Side-chain replacements in an antibody Fv against a Luteibacter DUF5076 protein

Target, a DUF5076 domain-containing protein from unclassified Luteibacter: MKQQPIPEAAIEDEQAVEMLRVWIAKRRLHASIKIGMYRENKTVSIDEERAWGIILADTARHVSVALRDGYGLDAQDCLVAIRESFLKELDAPTSKADGTFVKKH

Starting Fv, with heavy and light chains each numbered sequentially: VH: QVQLVQSGAEVKKPGASVKVSCKASGFTDNIYPIHWVRQAPGQRLEWMGWIIPDSGKTIYDAKFQGRVTITRDTSASTAYMELSSLRSEDTAVYYCARRTDDEPGISVWGQGTLVTVSS VL: DIVMTQSPDSLAVSLGERATINCKSSQSLQGDYLKFNYLAWYQQKPGQPPKLLIYWAADRFSGVPDRFSGSGSGTDFTLTISSLQAEDVAVYYCKQSMKGYTFGGGTKVEIK

Here is the predicted structure of the unmutated complex.
């Protein structure tokens, strides 16, 4: 099985960085995460956890659009369902999070 | 060890064309753009365009649109920049450059190719 | 088009002292999404290609000595060499990548 392709925008932008890679493996979610992009850059005023909140929310919007385009679902209904499931899982997790991280430095 | 190696210096007359080569070696992937940047004597660097070797997609700066053609030969791991209708103002060192596989920023540069346009 | 203006045009600094180079852009280089600044700094020695020092305004490229630091945001950016070394004699360029690519006019750094 091939990895997901690198998006065209990430190919074209020489300053692009991969922030997150997610796999379903060994019956669990596994992630490689880049941290420090915000905490270590003094020119950026948004804190790291708030930046990650935005990144995750935009990922949810991307999933909703993909479900619309791929399966004809209503994108807003999908986003509502994703948000509800996300908040529920945060409050009462059904699985452990596993993964590694790479610091910027 | 990653590197970009360019063809040798050229002397051209006004109205001619020049084609500079840039051979890439040591990179894991050919998906990232090869940029072309020039620098006239004593002047700032000036971006001209890029090519993605895998797809052949190109983007040109508006200043060079219509005179520059960037191509590649994937079997030779080589990009080419051709500049036509040369004028004395085109006398410059021409560089190719790209990012590394792992870190942002245009950090791998060819050695430069001097193109001299004189009557 | 975004105009990039560097100051000073040249700078003479004693060995071990601080060198400060300024770069201004005609438009903000800070992105609306997640607030990154699309500004890089390059060093160029005679007869050599440029060498990348700093990207995203303040992030040192791998292998660049920590005496080089970048600061600023929006339209005003600074490169600082905290303790000038002999090998730091060069011309320094800023570059924007917010809209296309534009280099500054350069700042020549010399030893006093």

All structures and binding outcomes here were computed rather than measured.

1. With heavy p.Arg99Lys/light p.Asp59Lys, binding was expected to stay level with the parent, meaning the best design so far. In CDR-H3, heavy Lys99 still touched target Glu14 but lost arginine's hydrogen bond to the target Ala16 backbone. In CDR-L2, light Lys59 gave up a hydrogen bond to target Asn41 and a salt bridge to target Lys104. These polar links apparently added little net benefit. Neither replacement was kept.

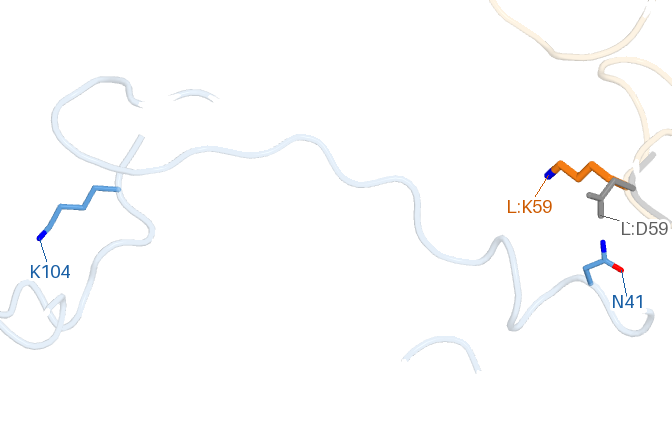
Light p.Asp59Lys near target Asn41 and Lys104, with the old side chain gray, the new one orange and target residues blue. Throughout, dashed lines are the polar contacts of just the one model drawn; some don't hold up in repeat predictions, and the text doesn't count them.

2. Once light p.Tyr33Arg/light p.Phe36Leu was made, the predicted interaction strengthened. In CDR-L1, light Tyr33 had touched target Ile54 and hydrogen-bonded to target Asp58. Arginine formed a salt bridge with that aspartate, despite the nearby positive charge of target Arg61. Light Leu36 kept target Tyr38 but lost Met37 and Val44. Light Leu34 traded several packing contacts for a backbone hydrogen bond to target Tyr38, light Lys35 reached target Ile46, and light Ser73 bonded to the target Thr43 backbone. Either the charge pairing or the resettled loop may have helped, and both replacements entered the parent.

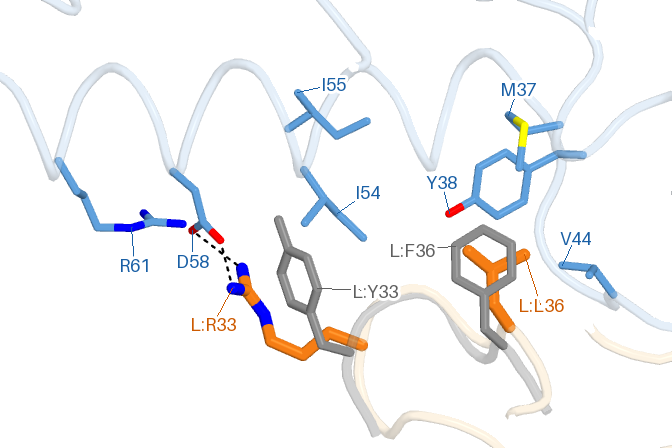
Light p.Tyr33Arg/light p.Phe36Leu with target Met37, Tyr38, Val44, Ile54, Asp58 and Arg61.

3. For heavy p.Ile52Leu/light p.Arg60Met against the parent, the prediction was equivalent binding. In CDR-H2, heavy residue 52 shifted its contact from target Ile11 to Glu12. Light Arg60 had only grazed target His105, so methionine's lack of a steady contact probably cost little. The parent stayed.

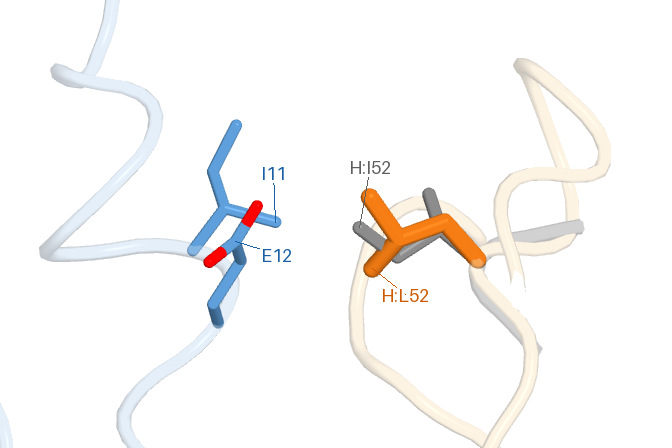
Heavy p.Ile52Leu beside target Ile11 and Glu12.

4. The modelled affinity of light p.Lys35Arg came out even with the parent. Both long, positive side chains lay against target Ile46, suggesting that they did the same job. An added contact between light Leu36 and target Val44 brought no evident gain, and lysine was retained.

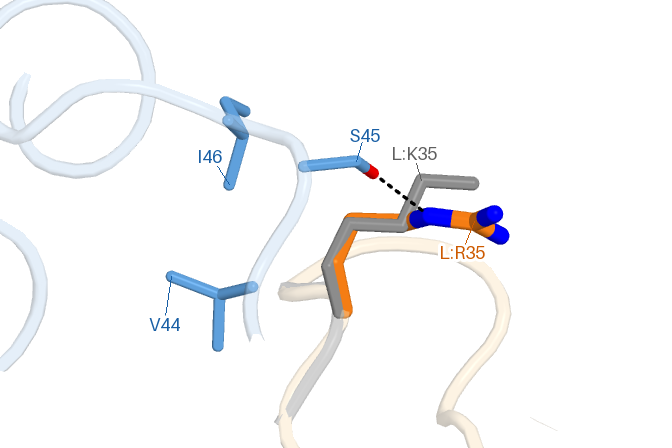
Light p.Lys35Arg with target Val44, Ser45 and Ile46.

5. Versus the parent, heavy p.Ile31Tyr/light p.Arg33Lys was predicted to be an equally good binder. In CDR-H1, the larger heavy Tyr31 reached target Ile6 as well as Ile11. Light Lys33 touched target Ile54 and preserved the salt bridge to target Asp58, still near Arg61. Either positive side chain seemed to suit that site, but the pair was not adopted.

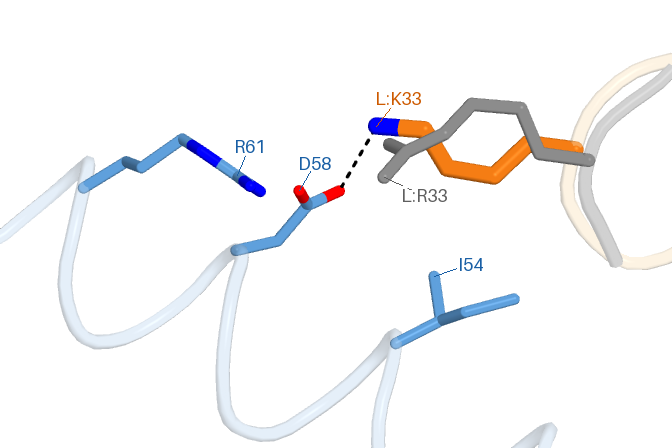
Light p.Arg33Lys with target Ile54, Asp58 and Arg61.

6. With heavy p.Ile31Leu, binding was expected to match the parent. Isoleucine had rested against target Ile11, whereas leucine only brushed target Ile6 and Ile11. Together with the tyrosine trial, this suggested a position tolerant of different shapes. Isoleucine stayed.

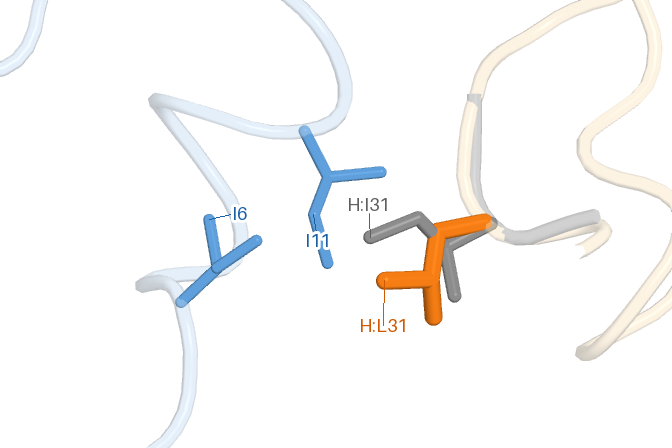
Heavy p.Ile31Leu near target Ile6 and Ile11.

7. Once heavy p.Pro104Arg was made, the computed interaction remained as strong as the parent's. Proline had touched target Gln15. Arginine added target Val17 but approached the like charge of target Lys34. Heavy Arg99 lost its packing with target Glu14 and its bond to Ala16, light Trp56 lost target Val17, and light Leu36 gained target Val44. Gains and losses may have cancelled, and proline was retained.

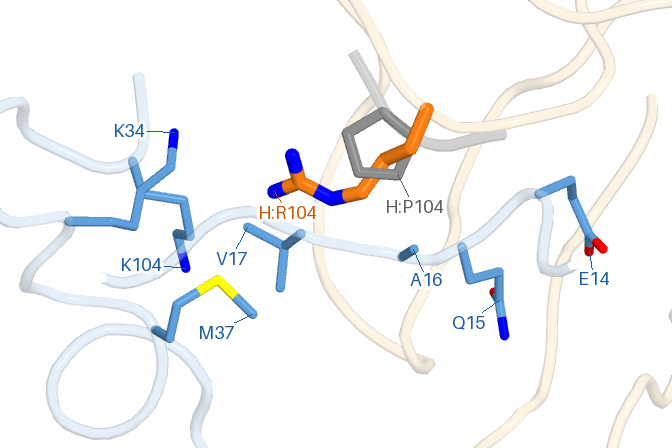
Heavy p.Pro104Arg with target Glu14, Gln15, Ala16, Val17 and Lys34.

8. Comparing heavy p.Ile52Val with the parent gave equivalent predicted binding. The shorter valine merely skimmed target Ile11 and Glu12, where isoleucine had sat against Ile11. As with leucine here, close contact with target Ile11 appeared dispensable. The parent was unchanged.

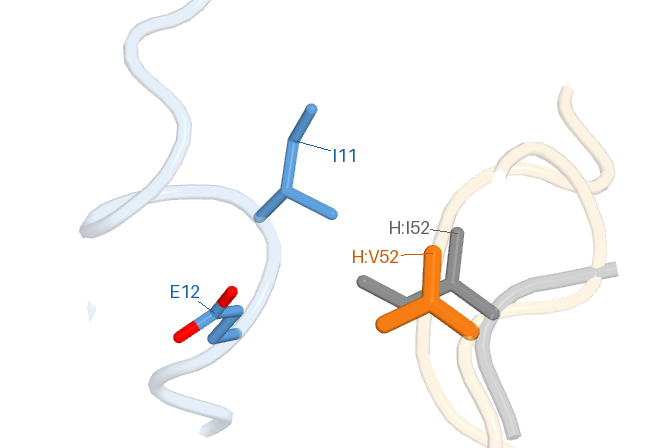
Heavy p.Ile52Val beside target Ile11 and Glu12.

9. The predicted affinity of heavy p.Arg99Lys/heavy p.Gly105Asn, set against the parent, came out even. Heavy Lys99 stayed against target Glu14 but lost the hydrogen bonds to the target Glu14 and Ala16 backbone, while light Trp56 lost its packing with target Gln15. Heavy Asn105 kept glycine's bond to target Glu14, plausibly because that bond used only main-chain atoms. Neither replacement was carried forward.

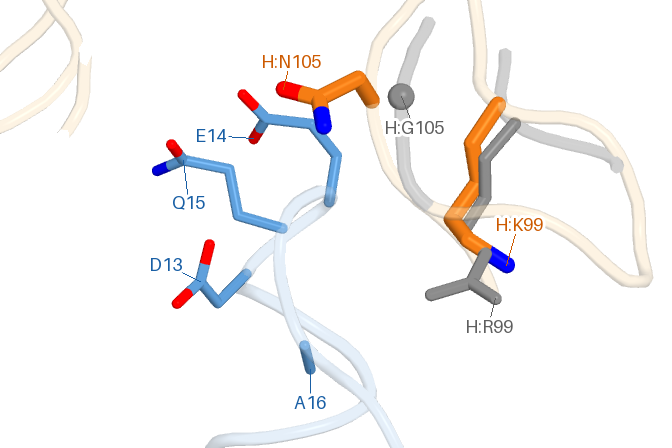
Heavy p.Arg99Lys/heavy p.Gly105Asn with target Asp13, Glu14, Gln15 and Ala16.

10. Versus the parent, heavy p.Ile106Val/light p.Trp56Tyr was modelled as a comparable binder. Heavy Val106 maintained the contact with target Glu14. Light Tyr56 lost target Val17, kept Gln15, Met37 and Asn41, and added a hydrogen bond to the target Gln15 backbone. The smaller side chains seemed to cover most of the original roles, and the parent stood.

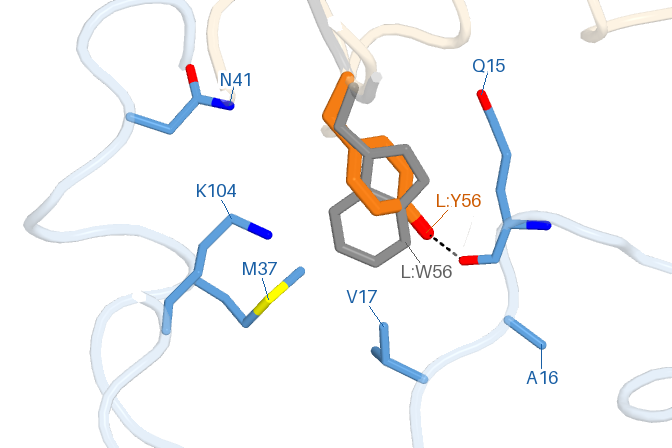
Light p.Trp56Tyr with target Gln15, Val17, Met37 and Asn41.

11. With light p.Asp59Phe, binding was expected to increase relative to the parent. Aspartate's hydrogen bond to target Asn41 and salt bridge to Lys104 gave way to a ring lying against target Met37, Glu40 and Asn41. Light Trp56 also gained a hydrogen bond to the target Gln15 backbone. Lysine had shed the same polar links in trial 1 without evident effect, so the gain probably came from burying nonpolar surface around the methionine. Light Phe59 joined the parent.

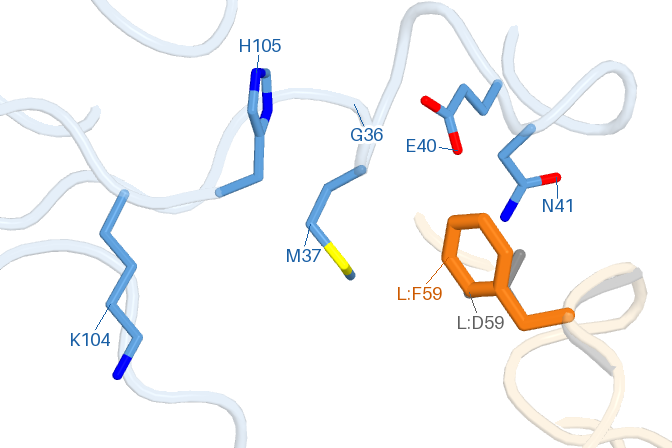
Light p.Asp59Phe with target Met37, Glu40, Asn41 and Lys104.

12. Once heavy p.Pro104Tyr/light p.Leu36Met was made, the predicted interaction was undermined. Heavy Tyr104 contacted target Ala16 and Val17 instead of Gln15, and light Met36 kept target Tyr38 but lost the Met37 contact that leucine made in this parent. Swapping rigid proline for a bulky aromatic may have disturbed CDR-H3, or the lost contact may have mattered. The trial could not separate these, and both replacements were dropped.

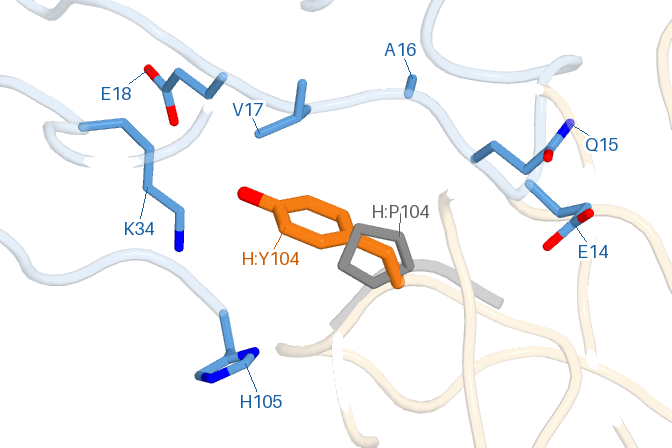
Heavy p.Pro104Tyr with target Gln15, Ala16, Val17 and surrounding residues.

13. For light p.Ala40Leu/light p.Tyr101Arg against the parent, the prediction was better binding. Light Ala40 had made no lasting contact, whereas leucine reached target Gln15. In CDR-L3, light Tyr101 had simply leaned on target Glu14. Arginine formed a salt bridge with it and hydrogen-bonded to the target Glu12 backbone. Light Ser97 also gained target Glu14, and heavy Pro33 moved from target Glu12 to Ile11. A positive charge plausibly suited this acidic stretch, and leucine may have filled a gap, though neither was tested alone. Both entered the parent.

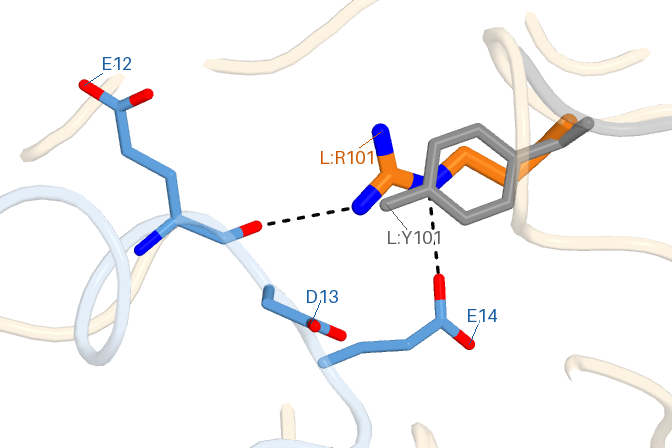
Light p.Tyr101Arg beside target Glu12, Asp13 and Glu14.

14. The computed affinity of heavy p.Asp29Thr/light p.Lys35Arg came out level with the parent. Neither side chain at heavy position 29 engaged the target steadily, and light Arg35 again reproduced lysine's contact with target Ile46. The interface appeared essentially unchanged, and neither replacement was kept.

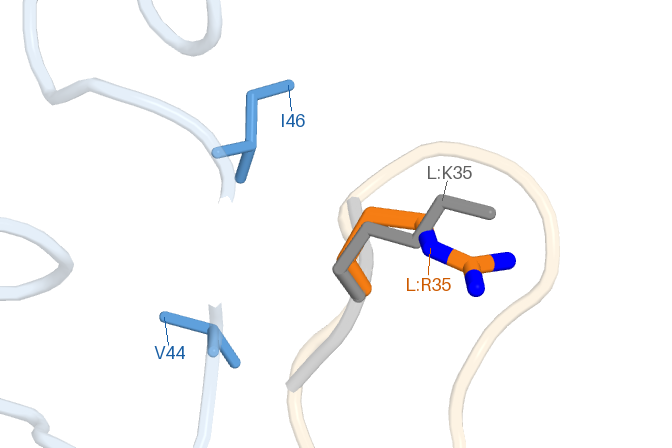
Light p.Lys35Arg near target Val44 and Ile46.

15. Versus the parent, heavy p.Arg99Asn/light p.Phe59Ser was predicted to be the weaker binder. Heavy Asn99 lost the bond to the target Ala16 backbone, and light Trp56 lost target Val17. Light Ser59 only brushed target Asn41 and Lys104, giving up the ring's contacts with target Met37 and Glu40. Trial 11 made losing phenylalanine a likely cause, although the asparagine could also have contributed. The parent was retained.

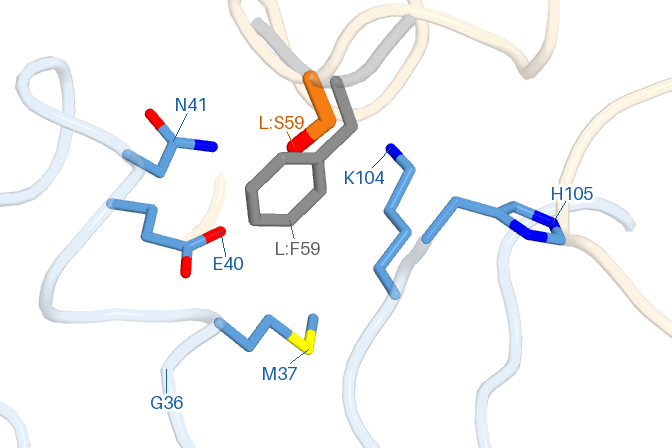
Light p.Phe59Ser with target Met37, Glu40, Asn41 and Lys104.

16. With heavy p.Trp50Phe/light p.Ala58Ser, binding was expected to stay level with the parent. Heavy Phe50 preserved the contact with target Glu12, and light Ser58 hydrogen-bonded to target Asn41, which alanine had only grazed. Heavy Lys57 gained packing against target Glu8, but heavy Ile31 and Tyr32 lost target Ile11. These shifts may have offset one another, and the pair was not adopted.

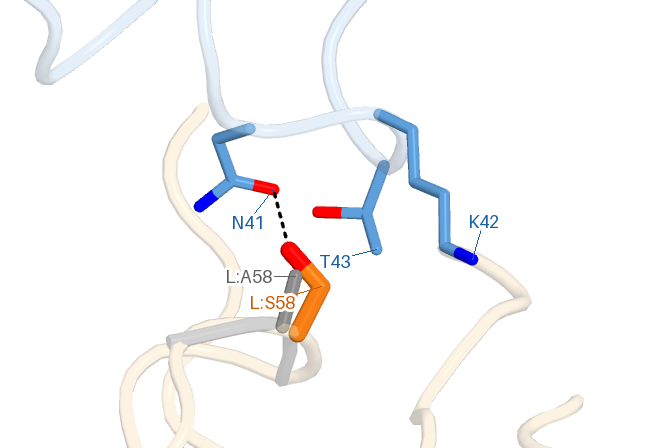
Light p.Ala58Ser with target Asn41, Lys42 and Thr43.

The best design came from trial 13 and carried p.Tyr33Arg/p.Phe36Leu/p.Ala40Leu/p.Asp59Phe/p.Tyr101Arg, all in the light chain. It was predicted to bind far better than the starting Fv, with a confidently modelled interface.

Final sequence: VH: QVQLVQSGAEVKKPGASVKVSCKASGFTDNIYPIHWVRQAPGQRLEWMGWIIPDSGKTIYDAKFQGRVTITRDTSASTAYMELSSLRSEDTAVYYCARRTDDEPGISVWGQGTLVTVSS VL: DIVMTQSPDSLAVSLGERATINCKSSQSLQGDRLKLNYLLWYQQKPGQPPKLLIYWAAFRFSGVPDRFSGSGSGTDFTLTISSLQAEDVAVYYCKQSMKGRTFGGGTKVEIK

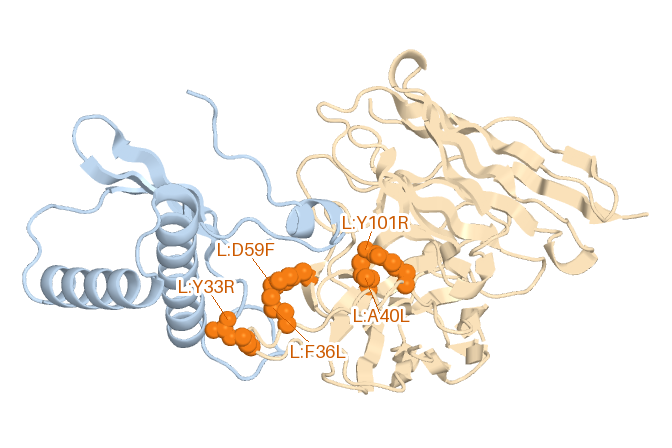
The whole final complex, with the target pale blue, the binder pale orange and side chains that differ from the start as orange spheres.

Overall, the predictions favored positive side chains facing the target's acidic residues: light Arg101 and Lys95 at target Glu14, heavy Lys57 at target Glu8 and Glu12, and arginine or lysine at light 33 for target Asp58. They also favored nonpolar packing, with light Phe59 and Leu36 around target Met37, and light Leu40 and an aromatic at light 56 against target Gln15. Only light Phe59 was isolated as a gain. The other adopted replacements arrived in pairs, and light Lys95 and heavy Lys57 were never varied.

Conservative replacements at heavy 31, 50, 52, 99 and 106 or light 35 offered no predicted advantage. The combinations to avoid were short polar residues at light 59 and heavy 99, and tyrosine at heavy 104 together with methionine at light 36.